The target was an HTH cro/C1-type domain-containing protein.

Here is its sequence: MAHDPARGRRIRQAISQRKIRKVHALAAELNVSVAAVSRWQNGGHTSLESVSALARVLDVSLDWLLLGRGTIDWHRDSTISATELQWVLALRSRPATIRSRLLDLLEAIPPEQSLR

And here is the starting minibinder, 83 residues long: SAALRRELRAIEREGAEEIAYLDGLPDEAQIDRELDAYLANLTRRARATWAAGGPAIRRTLIRIIQSIRRQIFRLLVRALRRS

Predicted structure:
Amino acid sequence: MAHDPARGRRIRQAISQRKIRKVHALAAELNVSVAAVSRWQNGGHTSLESVSALARVLDVSLDWLLLGRGTIDWHRDSTISATELQWVLALRSRPATIRSRLLDLLEAIPPEQSLR
Amino acid sequence: SAALRRELRAIEREGAEEIAYLDGLPDEAQIDRELDAYLANLTRRARATWAAGGPAIRRTLIRIIQSIRRQIFRLLVRALRRS
Repeated sequence: MAHDPARGRRIRQAISQRKIRKVHALAAELNVSVAAVSRWQNGGHTSLESVSALARVLDVSLDWLLLGRGTIDWHRDSTISATELQWVLALRSRPATIRSRLLDLLEAIPPEQSLR
Repeated sequence: SAALRRELRAIEREGAEEIAYLDGLPDEAQIDRELDAYLANLTRRARATWAAGGPAIRRTLIRIIQSIRRQIFRLLVRALRRS
């Protein structure tokens, strides 16, 4: 990924907001050099793999970190969970009738509170 | 009742067998046709068992159906990766 000063500012913000006291500890957890983390903080070149790992370790939204879209906590505020997203993606390649059948099955089994 | 418990065991066994069968199919159109028919029948059986059963039967039905749903999810994820 090319140089991006705004991304560098978001990386610095994420480190600060997650109260990372020691950058070298963060670098060690990511299995990268302190220089690499410093370079990223200044908007320097990075890889999607590295930024994805950084987002995971800092627990921040990847969309926000890479693109500035949404908020730092957007992944926590999602209207759809990671599991739900995988389900949606798996269903998109199937005929609409399969989606209808699965919805019918879900409706046949009422919510857990109806067990009382 | 013994009949409802036999039905629950049949639903569970037949679900595992169907998922294994579907997982071996190379043709996505055939998977879709077979899955469509299977789900229609499963829903009919689930509704009948729910209506006839008490709390213990209903708890077991929910467990079995959720297990089948997870297996179908994994099947569809695998099919997506092959396409």

Every structure and binding effect described here was computed, and none was measured.

Trial 1 made the swap D36N in the binder's second helix, and it was predicted to leave binding about the same. The aspartate had rested against the target's R101 and formed a salt bridge with it, whereas asparagine offered a hydrogen bond. A neutral polar partner apparently served about as well as a charged one. The starting design remained the baseline, the best design so far.

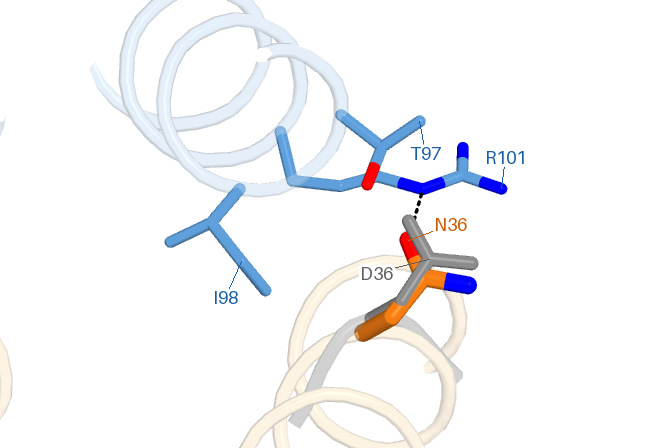
D36N is shown near target T97, I98 and R101, with the old side chain gray, the new one orange and the target's residues blue. Dashes in these pictures mark polar contacts in a single prediction; the text follows the consensus of the predictions, so the two can differ.

Trial 2, I62R in the third helix, was predicted to improve binding. Isoleucine had touched the target's I109 and L115. Arginine kept I109, traded L115 for E112, and hydrogen-bonded to the backbone of P110. Its long stem and polar tip plausibly suited a loop offering both a greasy side chain and exposed carbonyls. The swap entered the baseline.

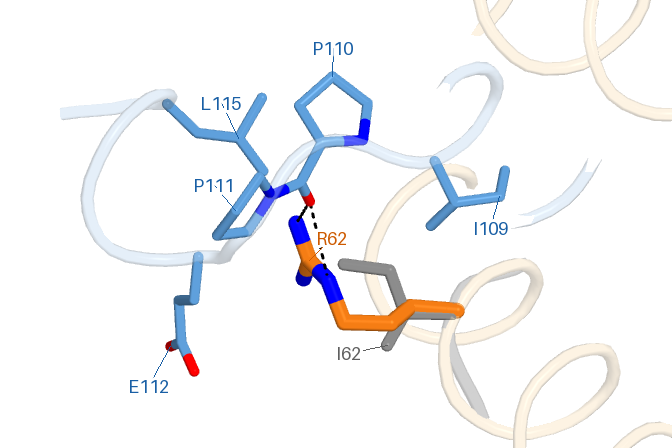
I62R is shown beside target I109, P110, P111, E112 and L115.

In trial 3, A79V, near the end of the same helix, was expected to enhance affinity. Alanine and valine both only grazed the target's R94, so direct contact explained little. The neighboring binder residue L80 did gain a contact with target A90, which may reflect a small shift in how the helix sat. Valine was carried forward.

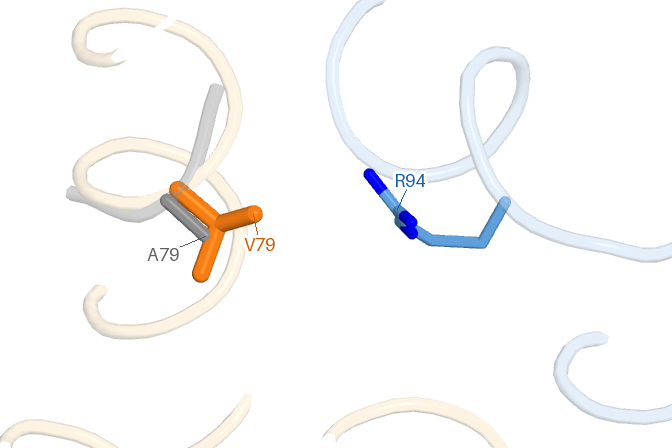
A79V is shown with target R94.

Trial 4 paired W50L in the second helix with I65W in the third, and predicted affinity hardly moved. At position 50, leucine kept target I109 but lost P110, while the new tryptophan at 65 met target L105 and I109, as isoleucine had. Elsewhere, the second helix gained contacts with those two residues and lost others with target D104 and A108. Gains and losses may have cancelled, and neither swap was kept.

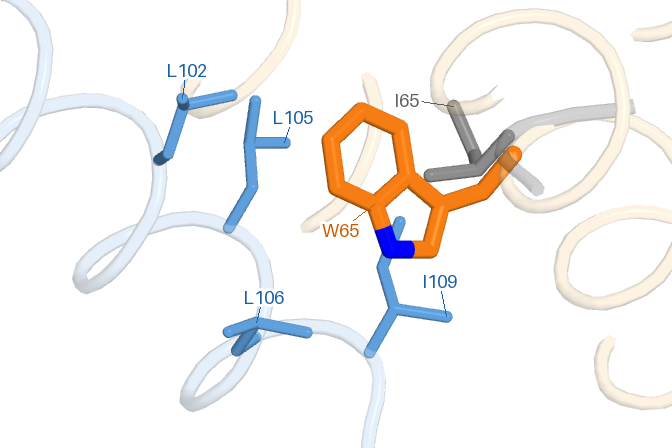
I65W is shown among target L102, L105, L106 and I109.

Trial 5 combined Q66L and F73L, both in the third helix, and this design was predicted to bind more tightly. Glutamine had lacked a lasting partner, but leucine at 66 reached target I109. Leucine at 73 kept the phenylalanine's contact with target W87 and added L91. Meanwhile, binder R62 let go of target E112 and moved its backbone hydrogen bond from P110 to I109. Broader hydrophobic contact was a likely reason, though neither swap could be credited alone. Both joined the baseline.

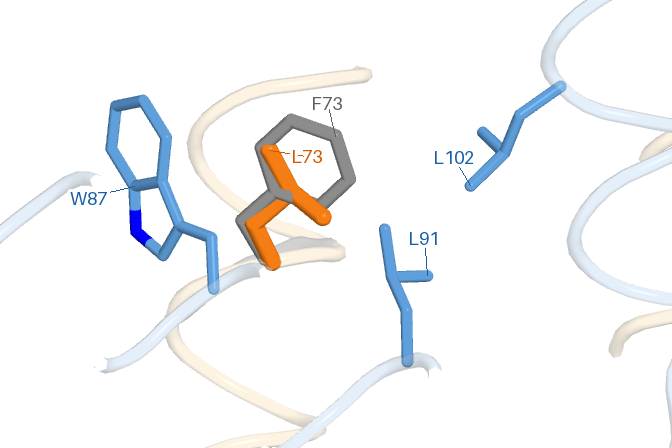
F73L is shown with target W87, L91 and L102.

Trial 6 introduced L76E in the third helix, which was predicted to impair binding severely. Leucine had lain against the target's R94, and glutamate formed a salt bridge with it instead. But the pose shifted: binder L73 left target L91 for E84 and V88, binder T43 lost target L105, and binder R62 lost its backbone hydrogen bond. The ion pair probably could not repay the cost of placing a charge beside a hydrophobic surface. Leucine stayed.

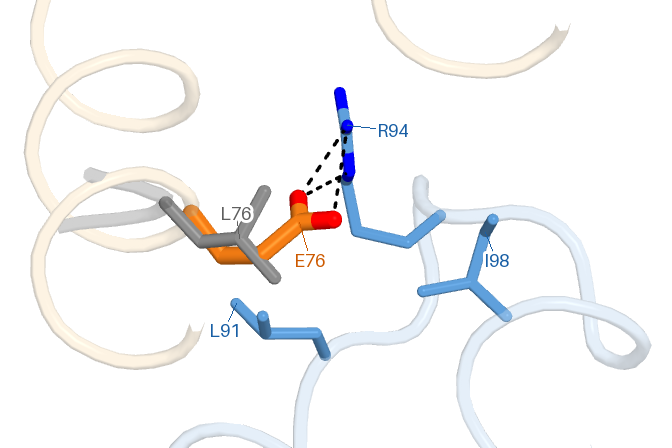
L76E is shown with target L91, R94 and I98, the old binder laid onto the new pose.

For trial 7, A40E in the second helix, the expected affinity was essentially unchanged. Alanine already touched the target's R101, and glutamate added a salt bridge to that contact. Because the arginine was already paired with binder D36, a second acid may have had little to offer. The baseline kept alanine.

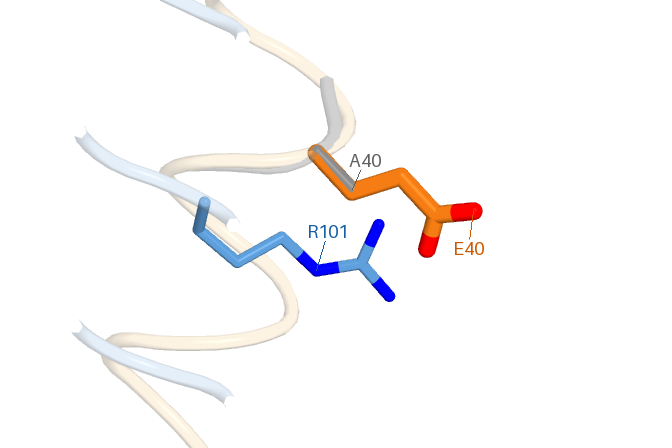
A40E is shown next to target R101.

In trial 8, I65L in the third helix was expected to reduce affinity. Both isomers contacted the target's L105 and I109, but with leucine present, binder L61 no longer reached I109. I would infer that the shape of this side chain influenced how its neighbors fitted. Isoleucine was not the only workable shape, since tryptophan had been tolerated alongside W50L, but it remained in the baseline.

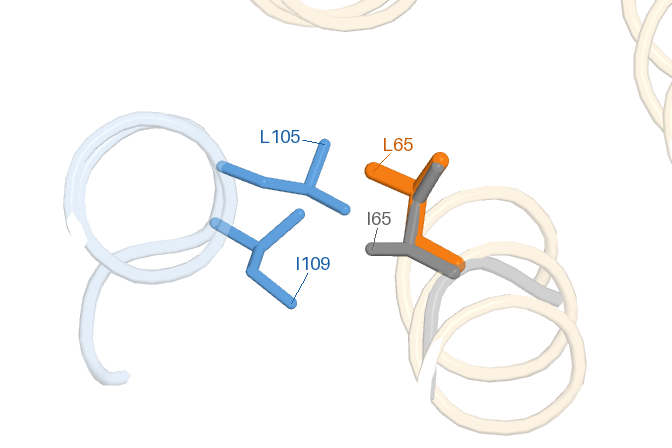
I65L is shown against target L105 and I109.

Trial 9, R58M early in the third helix, made no appreciable difference to predicted binding. Arginine had only brushed the target's S114 and L115, and methionine only brushed L115. At this fringe of the interface there seemed to be little to win or lose, and the swap was set aside.

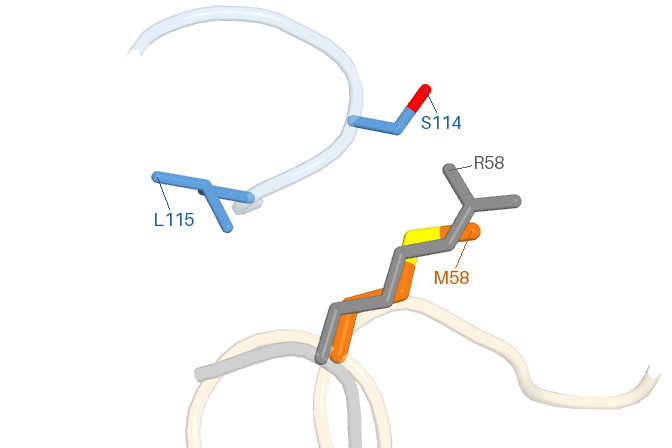
R58M is shown near target S114 and L115.

With R74K, also in the third helix, the design in trial 10 was predicted to bind about as tightly as the baseline. Arginine had made glancing contact with the target's W87, and lysine found no consistent partner. Farther away, binder R59 picked up target E112. Exchanging one positive side chain for another apparently mattered little, and arginine was retained.

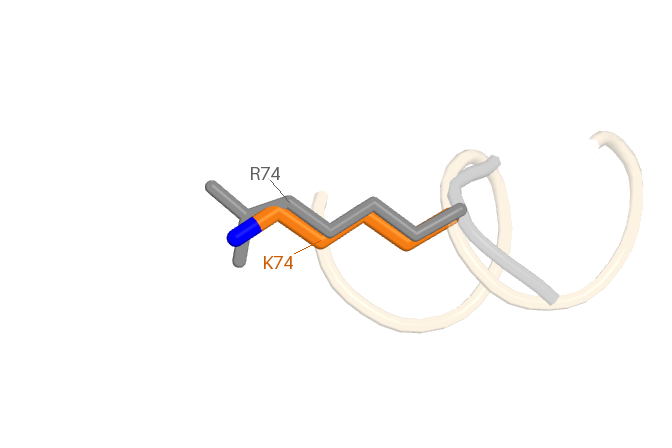
R74K is shown with no target residue close enough to be drawn.

Trial 11 tested A40Q, which was expected to leave affinity about where it was. Glutamine preserved the alanine's contact with target R101 and added a hydrogen bond. Taken with A40E, this suggested that an extra polar link from this position, charged or neutral, was worth little, perhaps because water competed for it. The baseline did not change.

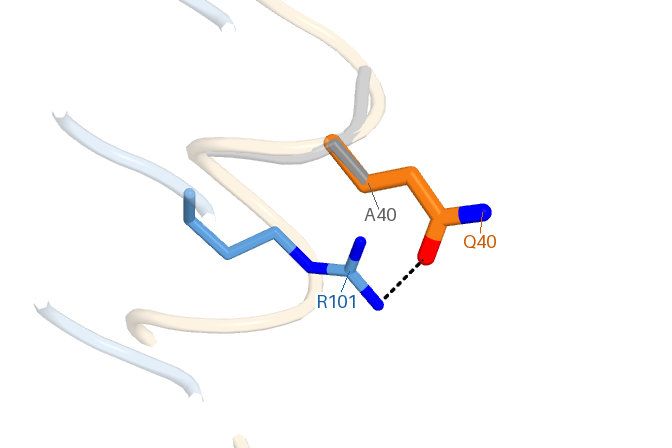
A40Q is shown beside target R101.

Trial 12 put I65L together with L73M, and the pair was predicted to impair binding. Each position kept its target partners, L105 and I109 for position 65, and W87 and L91 for position 73. Around target I109, however, binder L61 and L66 lost contact and binder R62 lost its hydrogen bond. Since I65L alone had been unfavorable, it was the likelier cause, and the methionine's effect remained unclear. Both were discarded.

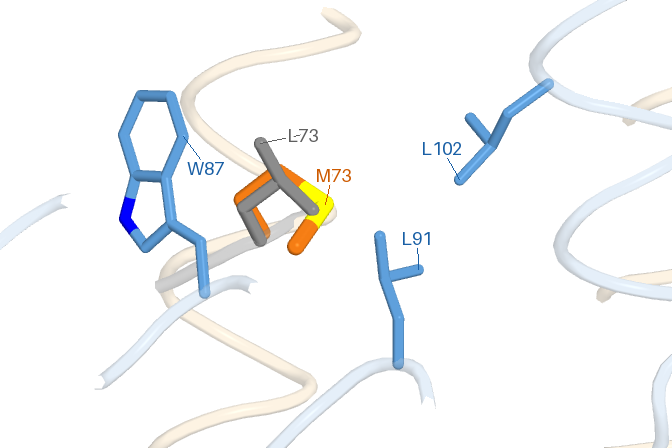
L73M is shown with target W87, L91 and L102.

Trial 13 brought P26G in a binder loop and W50Y in the second helix, with predicted binding staying level. Position 26 had no stable contact with the target before or after. Tyrosine kept the tryptophan's contacts with target I109 and P110, lost S114, and hydrogen-bonded to the P110 backbone. Binder R62 also moved its hydrogen bond from I109 to P110. One aromatic ring seemed able to stand in for another, but neither swap was adopted.

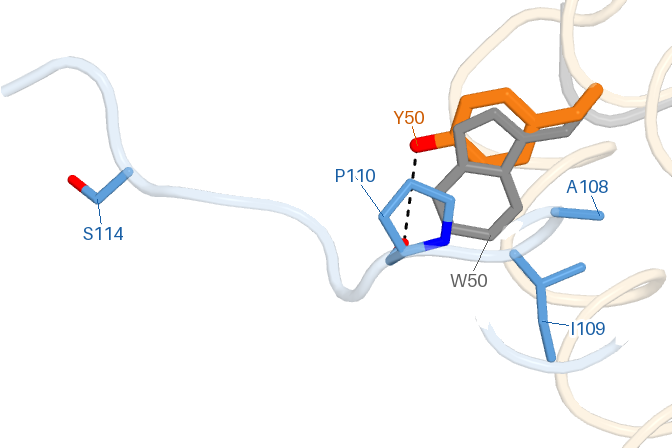
W50Y is shown alongside target A108, I109, P110 and S114.

In trial 14, R69F in the third helix had no clear effect on expected affinity. Arginine had leaned on the target's L106, and phenylalanine covered both L102 and L106. Binder R58 also gained contact with target L115, and binder R62 a hydrogen bond to the target's P110 backbone. The contacts did not explain why these additions brought no benefit. The baseline stood.

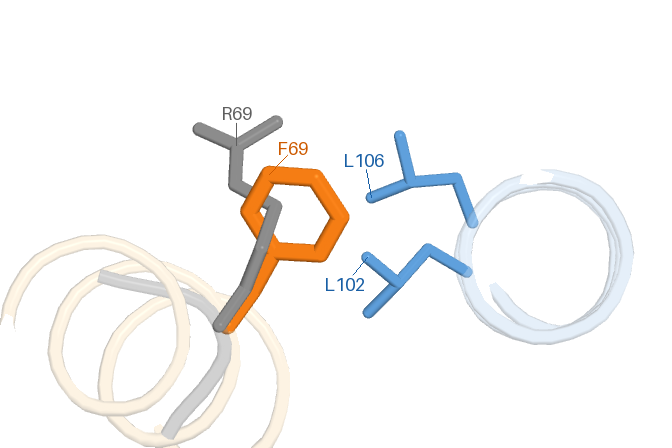
R69F is shown against target L102 and L106.

Trial 15 joined R62F with L76M, and the result was predicted to bind far more weakly. Phenylalanine touched target I109 and E112, where arginine had touched I109 and P111, and it could not replace the hydrogen bond to the I109 backbone. Methionine kept target R94 and added L91, while binder L66 lost target I109. Losing the polar anchor was a plausible cause, but position 76 had also been sensitive to change, so the blame could not be divided. Neither swap survived.

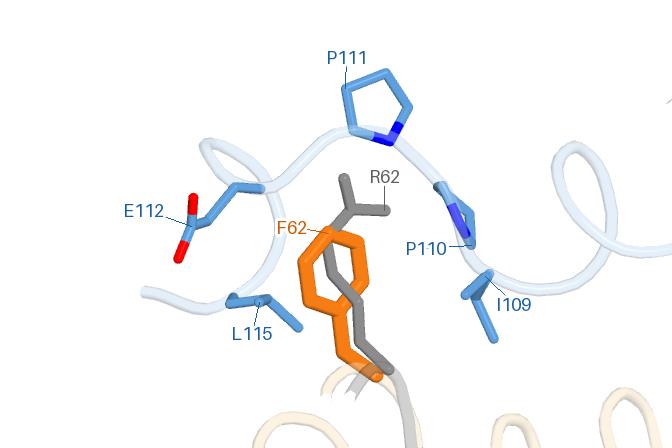
R62F is shown with target I109, P110, P111, E112 and L115.

Trial 16 made T43K and A46G in the second helix, which together were expected to reduce affinity sharply. Threonine had sat against the target's D104 and L105, and alanine had skimmed L105 and A108. The variant could not be placed reliably on the target, so its contacts were unknown. Lysine may have been too long for the site, or glycine may have loosened the helix, but both ideas are conjecture. The baseline was kept.

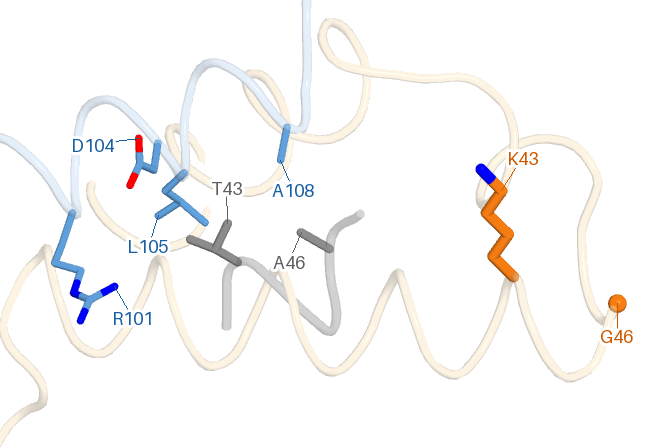
T43K and A46G are shown near target R101, D104, L105 and A108, the variant laid onto the earlier design's pose.

In trial 17, E28I in the second helix and R62M in the third were predicted to impair binding. Glutamate had lain against target R94 and formed a salt bridge, whereas isoleucine scarcely reached it. Methionine still touched target I109 but lost P111 and the backbone hydrogen bond. A polar link thus disappeared at each end of the interface, and either loss could have mattered. Both swaps were dropped.

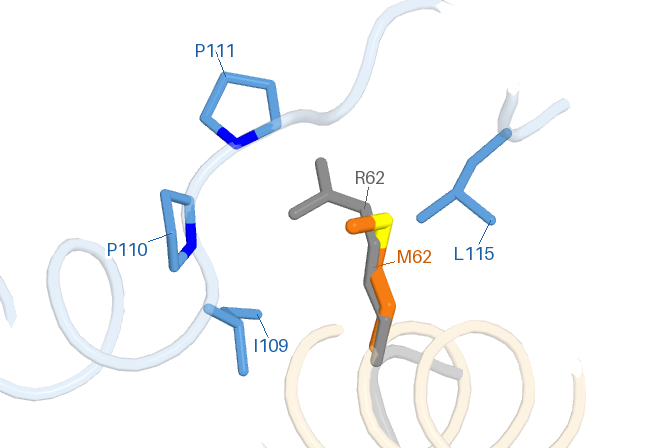
R62M is shown beside target I109, P110, P111 and L115.

Trial 18 combined R69V and R74D in the third helix and was expected to enhance affinity. At 69, valine met the target's L102, where arginine had met L106. At 74, aspartate turned a faint contact with target W87 into a hydrogen bond, presumably with the indole NH. A compact hydrophobic group and a well-placed acceptor both made chemical sense, though neither was tested alone. Both entered the baseline.

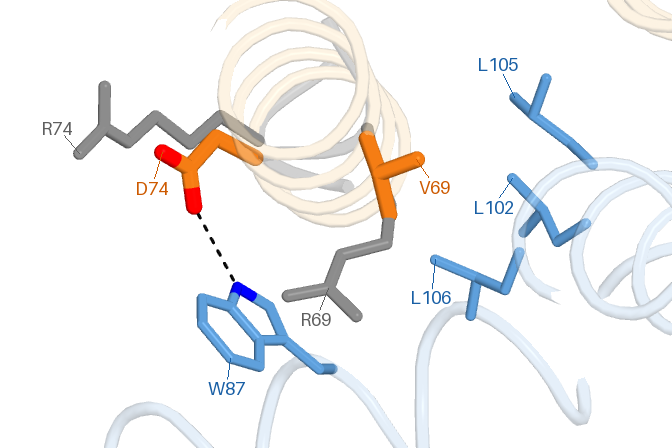
R69V and R74D are shown with target W87, L102, L105 and L106.

That design was the best overall, and it was predicted to bind far more tightly than the start, with a confidently modelled interface. It carried I62R, Q66L, R69V, F73L, R74D and A79V, all in the third helix.

Here is its sequence: SAALRRELRAIEREGAEEIAYLDGLPDEAQIDRELDAYLANLTRRARATWAAGGPAIRRTLRRIILSIVRQILDLLVRVLRRS

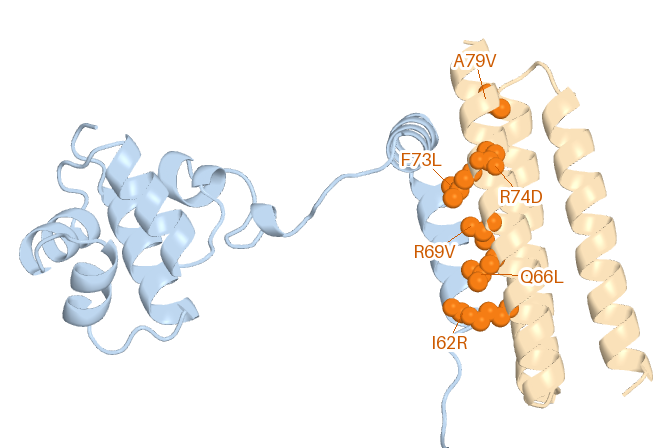
The whole final complex is shown with the target pale blue, the binder pale orange and the side chains that differ from the start as orange spheres.

So what did this target want from a binder? The predictions favored a hydrophobic face spread over two helices. On the binder's second helix, L35, L39, L42 and T43 covered target I98, L102 and L105. Binder W50, L61, I65 and L66 gathered around target I109. Farther along, the aliphatic binder residues V69, L73, L76, V77 and L80 met target L102 and the stretch from Q86 to R94, with valine preferred over alanine at binder position 79.

Around that face, the favored design had a few polar anchors: binder R62 on the backbone of the target's loop, acids at 28 and 32 facing target R94, aspartate or asparagine at 36 facing target R101, and D74, which arrived with V69, facing target W87. Extra polar bonds from binder position 40 brought no predicted gain.

On the binder, the predictions argued against glutamate at 76 and leucine at 65. On the evidence of paired swaps only, they also disfavored hydrophobic replacements for R62 or E28, and lysine at 43 with glycine at 46. Above all, they favored preserving the hydrophobic fit over adding a salt bridge that disturbed it.